Client: My target is a GyrI-like domain-containing protein from Actinomycetes, or possibly one domain of it: MGTQDVVVKDTDPVRVAELSAVAASFEPDDIGPVIQPLYGELHRRLGEAGIRPAGPGIAWYEYADGDGEAVRVHAGVVVAPHETTRGGVEVVDLPAVRAATIVHHGPMDGVDATWQVLARWIEDSGHRPLGLGGEVYLDYCPEDPSNGVTELQIPIAPETGDPQERP

The starting design is a 74-residue minibinder: MLTREERRLRLLNRNLARFEEFADFFEENGMPDLAEEIRDYARRVRGKPEFAYYLYGFLYSYRKMKEEILARQR

Modelled complex:
């Protein structure tokens, strides 16, 4: 059942250590070469700064300034609430948001089909997306990506509902 | 000068033109149900610039499927 896989929920607020860079577009072949080196550099800087991960990796995407198709790619990992920006790593708070979510199992080269399910569901349900969304790497398996578990998330507008009919 | 929404609408329309090209390819190559799905989704998102960027994932998948079809013909 396709629709039973999409869950609308409020995400948890988290503190995230992250690096970011601009990709030419949201096309997977433009995103992959940007995000992979970002995670490599992030982990290196976290080790040097003594910042320990306290939860999953989180990537998220934003519209980039000035270019109509460029995106800013954020490669992050959840850290403890006491951590602050240092060692060349930005530490930011990601707030709770209402999001449409779906879990992707297996290697990331299949993730586009899962993003499509989520995008189709949002359009069909009438929800309004508020941004480009992101990915939470629930089970990150760098030695064997086929065992990965990734939650895709697209923030959606709070449900205001149709105006109630007035008696 | 274009606003962000006008730029996204232009991007949407460019990506939807690519949807139509893929739909034509799949229709001509024995996949008319997929072609109709592509055209139907294009109609659903037309005029909705907030969906412009999500279309990149669809286009990537369509390109990979087209490549597989062409490889089988060789």
């Amino acid at each position: 059942m396709g629709t039973q896989d999409v869950v609308v929920k409020d995400t948890d607020p988290v503190r995230v250590a992250e690096l970011s860079a601009v990709a030419a577009s949201f096309e997977p072949d433009d995103i992959g070469p940007v995000i992979q080196p970002l995670y490599g550099e992030l982990h290196r800087r976290l080790g040097e700064a003594g910042i320990r991960p306290a939860g999953p990796g989180i990537a998220w995407y934003e519209y980039a300034d000035g270019d109509g198709e460029a995106v800013r790619v954020h490669a992050g990992v959840v850290v403890a609430p006491h951590e602050t920006t240092r060692g060349g790593v930005e530490v930011v708070d990601l707030p709770a948001v209402r999001a449409a979510t779906i879990v992707h199992h297996g290697p990331m080269d299949g993730v586009d089909a899962t993003w499509q399910v989520l995008a189709r569901w949002i359009e069909d349900s009438g929800h309004r997306p508020l941004g480009l969304g992101g990915e939470v790497y629930l089970d990150y398996c760098p030695e064997d990506p086929s065992n990965g578990v990734t939650e895709l998330q697209i923030p959606i507008a709070p449900e205001t509902g149709d105006p109630q009919e007035r008696p | 000068m274009l606003t962000r929404e006008e730029r996204r609408l232009r991007l949407l329309n460019r990506n939807l033109a690519r949807f139509e090209e893929f739909a034509d390819f799949f229709e001509e190559n024995g996949m008319p149900d997929l072609a109709e799905e592509i055209r139907d989704y294009a109609r659903r998102v037309r005029g909705k610039p907030e969906f412009a960027y999500y279309l990149y994932g669809f286009l990537y998948s369509y390109r990979k499927m087209k490549e597989e079809i062409l490889a089988r013909q060789r």

Where does it sit?

Consultant: Its third helix lies across the target's F26, Y63, Q116, P129 and L132, beside the acidic E27, D29 and E69. Its second helix meets the target's R120, E123 and D124. Every structure and verdict here comes from a prediction model, not from laboratory measurement.

Client: What does the mutation Y to H at position 53, in the binder's third helix, do?

Consultant: It is favored by the calculation and becomes the current lead. Histidine still rests against the target's F26, Y63 and L132, but lets go of E69 and V71. Elsewhere, binder R7 reaches target D67 and binder E37 reaches target R120. These contacts don't clearly explain the gain.

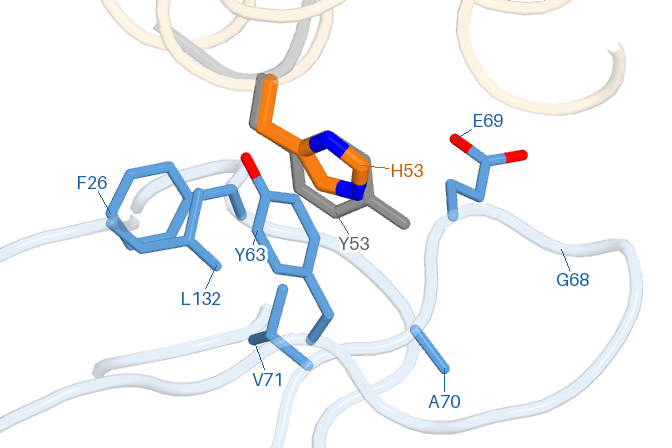
Y to H at position 53 near target F26, Y63 and L132, with the old side chain gray, the new orange and target residues blue. Throughout, dashed lines are the polar contacts of just the one model drawn; the text counts only contacts that most of the models share.

Client: And Y to K at position 56, in the same helix?

Consultant: The calculation strongly disfavors it. Tyrosine covers the target's S25, F26, E27 and E69 and hydrogen-bonds to E69, while lysine touches only E27. Second-helix contacts with target A119 and R120 also disappear. A positive charge apparently cannot replace the broad ring and its hydroxyl, even among acids.

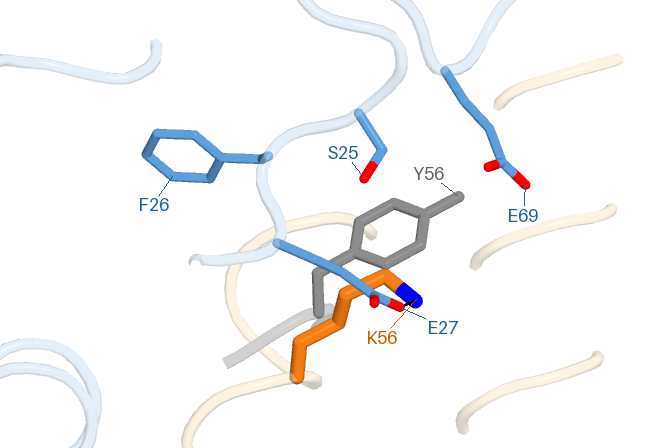
Y to K at position 56, with target S25, F26, E27 and E69.

Client: Y to F at position 41, in the second helix?

Consultant: The calculation is indifferent, so the current lead stays. Removing the hydroxyl costs a hydrogen bond to the backbone of target A119, but the ring still lies against R120 and E123. That bond seems dispensable.

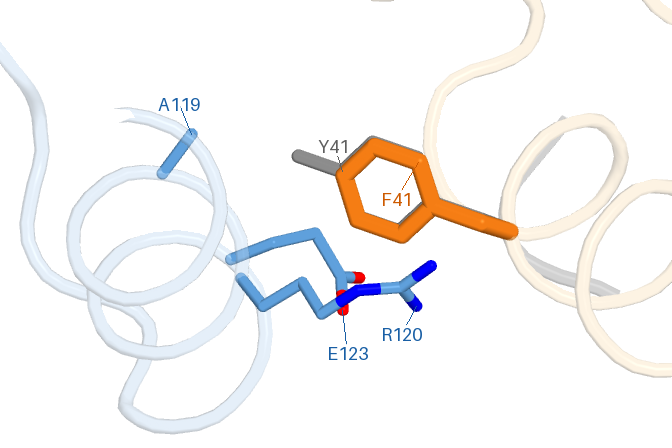
Y to F at position 41, with target A119, R120 and E123.

Client: G to P at position 57, in the third helix?

Consultant: It comes out about level and is not kept. Proline preserves glycine's backbone hydrogen bond to target Q116 and adds packing against D112 and W115, without a clear benefit.

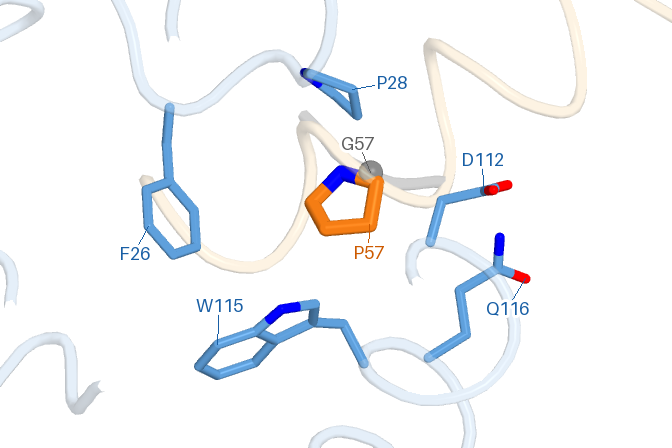
G to P at position 57, with target D112, W115 and Q116.

Client: Y to L at position 54?

Consultant: This step is neither favored nor disfavored, and the current lead stands. Leucine keeps the target's P129 and I154, but loses A119, L132 and the hydrogen bond to the G131 backbone. A smaller hydrophobic side chain appears sufficient for this nonpolar patch.

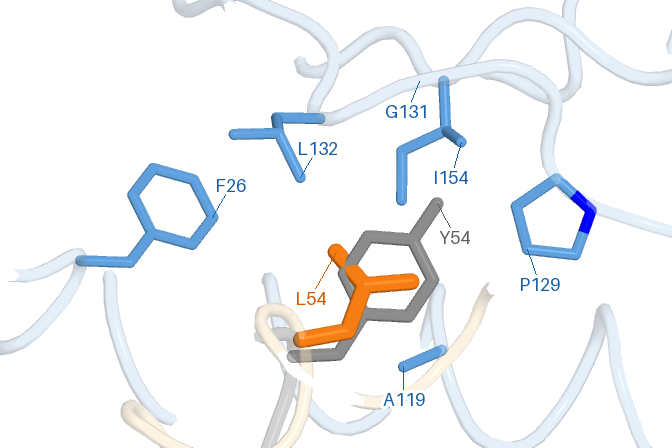
Y to L at position 54, with target P129, G131, L132 and I154.

Client: F to Y at position 58?

Consultant: That is disfavored by the calculation. Phenylalanine spans the target's Q116, A119 and R120. Tyrosine gains a hydrogen bond to the Q116 backbone but leaves the other two, and binder E37 loses its salt bridge to R120. Accommodating the hydroxyl may pull the ring out of place.

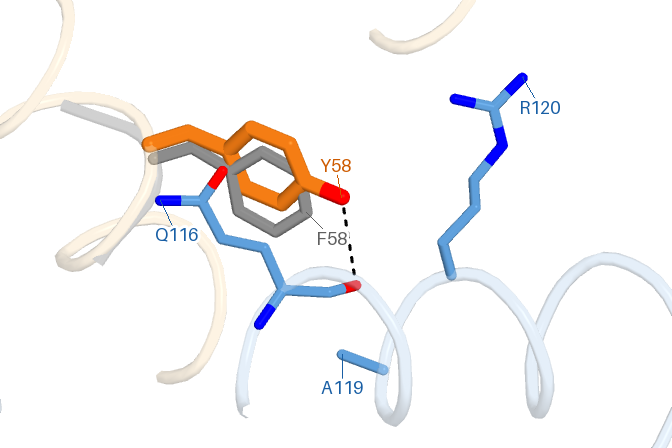
F to Y at position 58, with target Q116, A119 and R120.

Client: K to R at position 64, further along that helix?

Consultant: The calculation sees no real difference, and lysine stays. Neither side chain holds a steady contact with the target in this design.

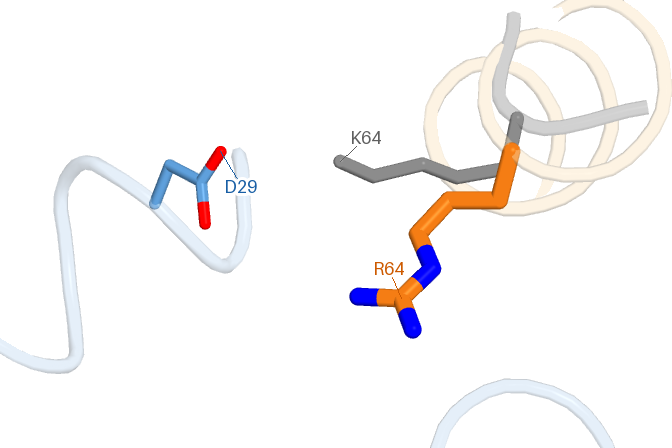
K to R at position 64, with target D29.

Client: What about Y to L at position 54 together with G to P at position 57?

Consultant: The pair is favored by the calculation and joins H53 in the current lead. Leucine contacts the target's P129, L132 and I154, while proline meets F26, D112 and W115 and retains the Q116 bond. Binder K64 now forms a salt bridge with target D29, and binder H53 leaves target F26. Each mutation is neutral alone, so perhaps the smaller leucine lets the helix settle where proline fits better.

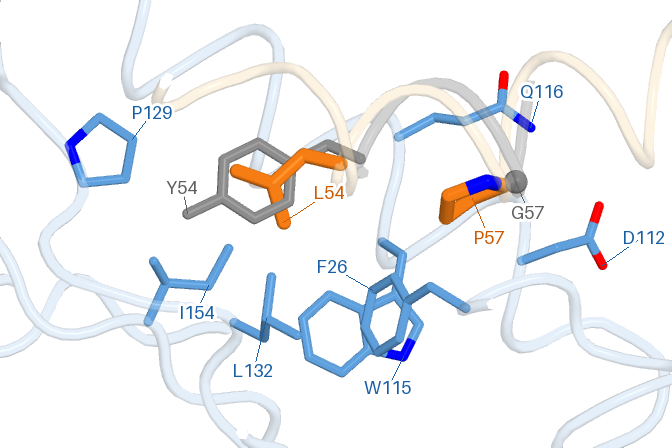
Y to L at position 54 and G to P at position 57, with target F26, W115, P129 and L132.

Client: R to M at position 8, in the first helix?

Consultant: The verdict is essentially unchanged, so arginine stays. Both side chains lean on target Y63, which suggests the charge matters little.

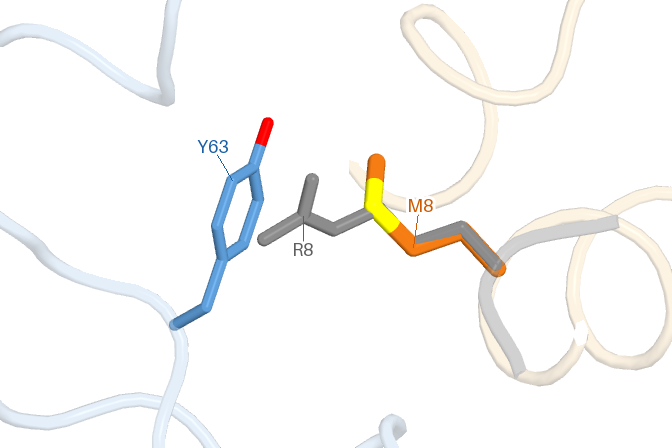
R to M at position 8, with target Y63.

Client: R to F at position 14, in the first helix, with K to Q at position 48, in the loop before the third?

Consultant: The calculation heavily disfavors this step, and can no longer place the binder with confidence. In the current lead, R14 only grazes target D67, while K48 forms a salt bridge with target E123. Losing two positive charges beside an acidic surface may be the cause, but neither mutation can be singled out.

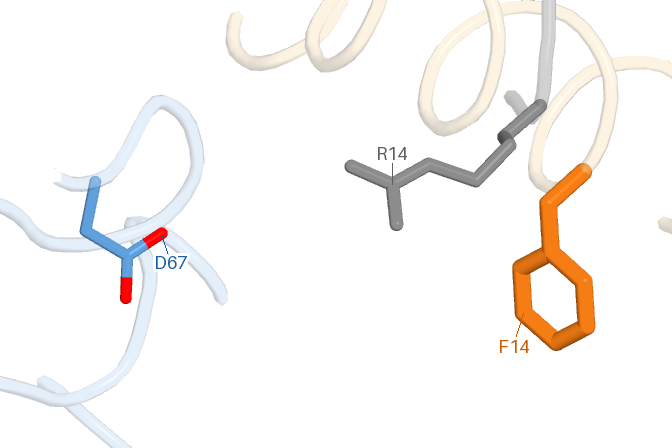
R to F at position 14, with target D67.

Client: R to T at position 44, in the second helix?

Consultant: It is disfavored. Arginine forms salt bridges with the target's E123 and D124, whereas short, neutral threonine only touches and hydrogen-bonds to E123. Serving both acids probably takes length and positive charge.

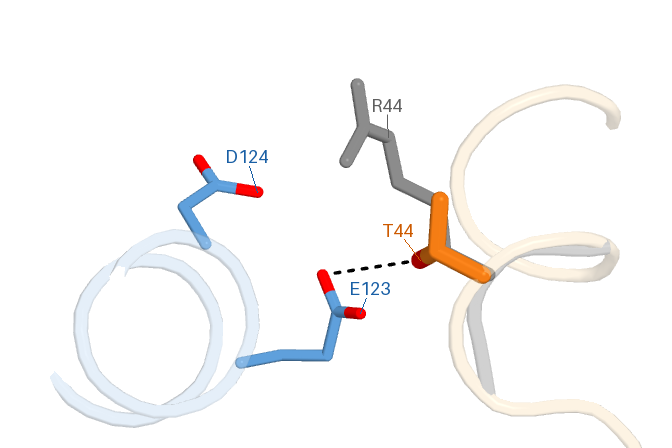
R to T at position 44, with target E123 and D124.

Client: R to N at position 18, in the first helix?

Consultant: The calculation has no preference, and the current lead remains. The salt bridge to target E69 goes, as does the one from binder K64 to target D29, so neither appears essential.

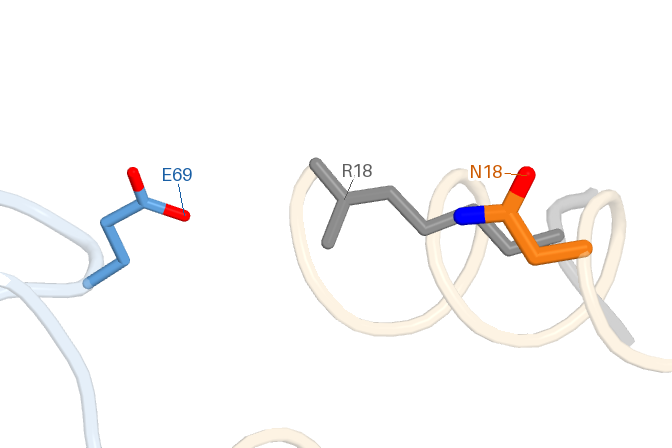
R to N at position 18, with target E69.

Client: L to Y at position 54 with P to N at position 57?

Consultant: This combination is disfavored by the calculation. Tyrosine recovers target A119 and the G131 hydrogen bond, while asparagine keeps D112, W115 and Q116 but loses F26. The step undoes the leucine and proline pairing, which may explain the decline, though the blame cannot be divided.

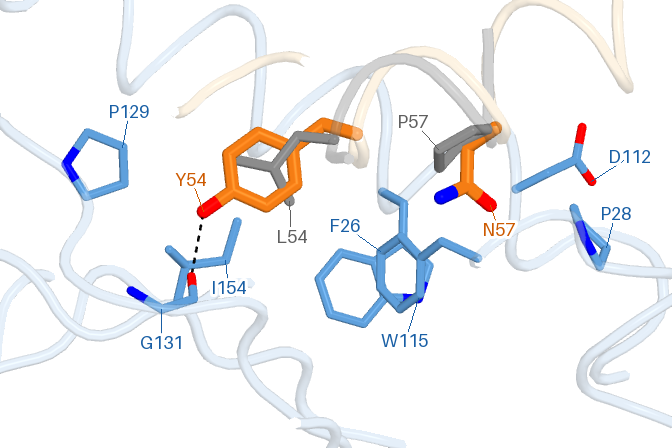
L to Y at position 54 and P to N at position 57, with target F26, W115, P129 and G131.

Client: R to T at position 8 with H to Y at position 53?

Consultant: They are neither favored nor disfavored, and are not carried forward. Threonine hardly reaches target Y63, which binder R4 now touches. Tyrosine adds the target's F26 and V71 but drops a hydrogen bond histidine now makes to the G68 backbone. Histidine's earlier advantage may depend on its surroundings.

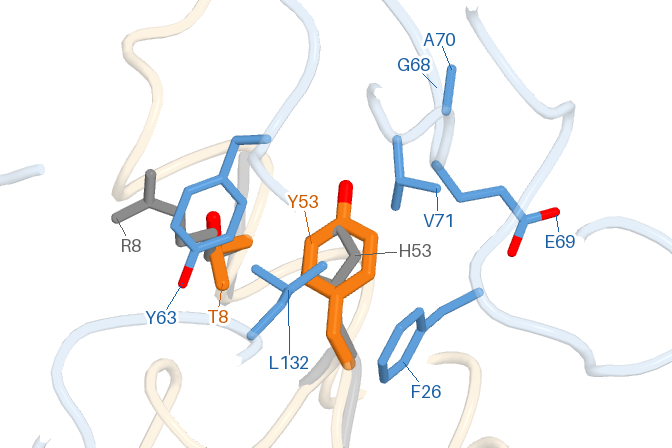
H to Y at position 53 and R to T at position 8, with target F26, Y63, G68 and V71.

Client: P to N at position 57 with F to D at position 58?

Consultant: The calculation rates this about even, leaving the current lead in place. Asparagine again loses target F26. Aspartate trades packing on A119 and R120 for a salt bridge with R120, and binder L54 spreads onto target F26, W115 and A119. These gains may offset the losses.

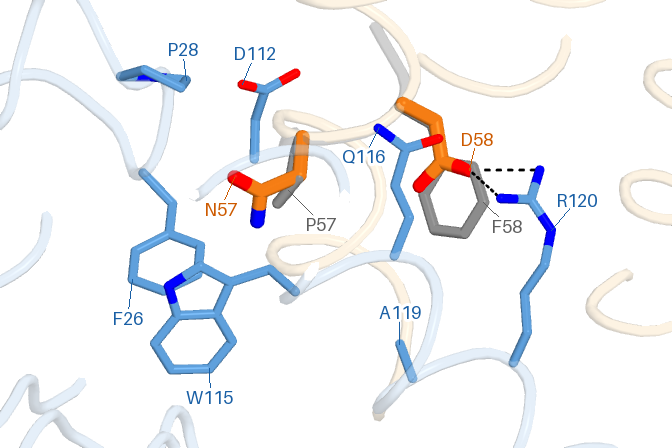
P to N at position 57 and F to D at position 58, with target F26, Q116 and R120.

Client: L to R at position 11, in the first helix, with R to H at position 44?

Consultant: That step is sharply disfavored. Position 11 moves from target E69 to Y63 and D67, hydrogen-bonding to the G66 and G68 backbone, while binder R8 and H53 both lose Y63. Histidine at 44 touches target E123 but forms neither salt bridge. That echoes the threonine result, although either mutation could contribute.

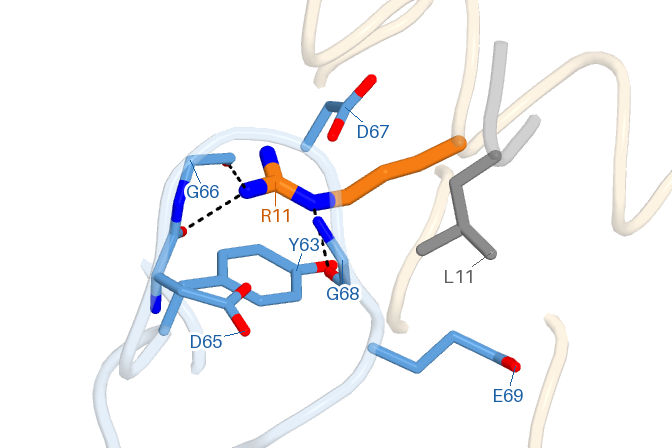
L to R at position 11, with target Y63, G66, D67, G68 and E69.

Client: E to D at position 37, in the second helix, with H to W at position 53?

Consultant: The calculation calls it a tie, so neither is kept. Aspartate preserves the salt bridge to target R120. Tryptophan covers the same target Y63, E69 and L132 as histidine, with its backbone hydrogen bond going to E69 instead of G68. There seems to be room for a larger ring.

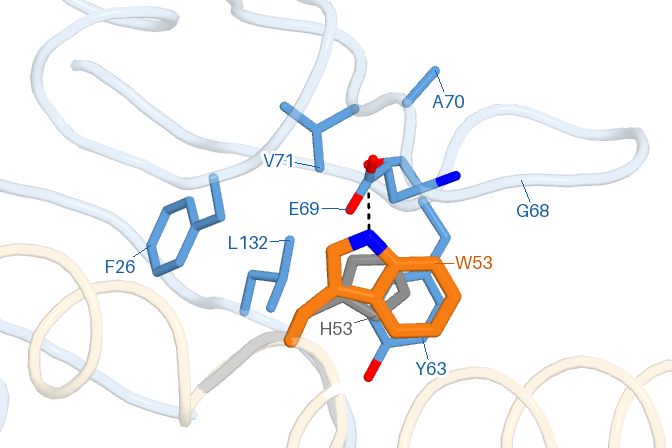
H to W at position 53, with target Y63, G68, E69 and L132.

Client: Which design is best overall?

Consultant: The one carrying H53, L54 and P57. The calculation strongly favors it over the start, and its predicted interface is confident. Its sequence is: MLTREERRLRLLNRNLARFEEFADFFEENGMPDLAEEIRDYARRVRGKPEFAHLLYPFLYSYRKMKEEILARQR

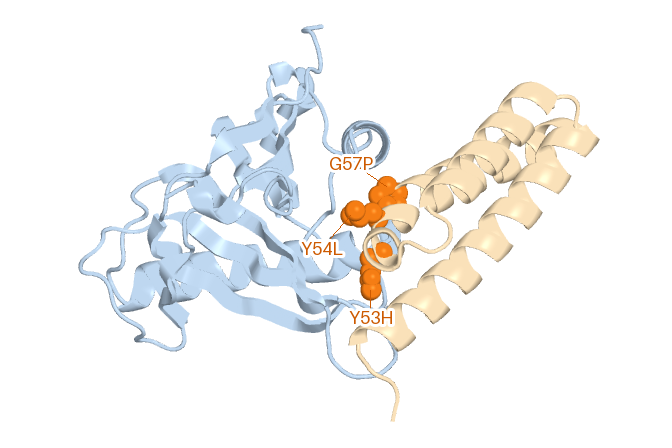
The final complex, with the target pale blue, the binder pale orange and side chains that differ from the start as orange spheres.

Client: What does this target want from a binder?

Consultant: The predictions favor a third helix with tyrosine at 56 against target F26 and E69, and leucine at 54 paired with proline at 57 over the target's P129, L132 and W115. Position 53 suits a ring beside target Y63, with histidine preferred early on. Position 58 accepts phenylalanine, or aspartate alongside N57, facing target R120. Toward the target's E123 and D124, the predictions favor a long, positive arginine at 44, and possibly lysine at 48. Binder positions 8, 18, 41 and 64 tolerate the changes tried.

They argue against lysine at 56, tyrosine at 58, shorter neutral side chains at 44, F14 with Q48, R11 with H44, and swapping the leucine and proline pair for Y54 and N57.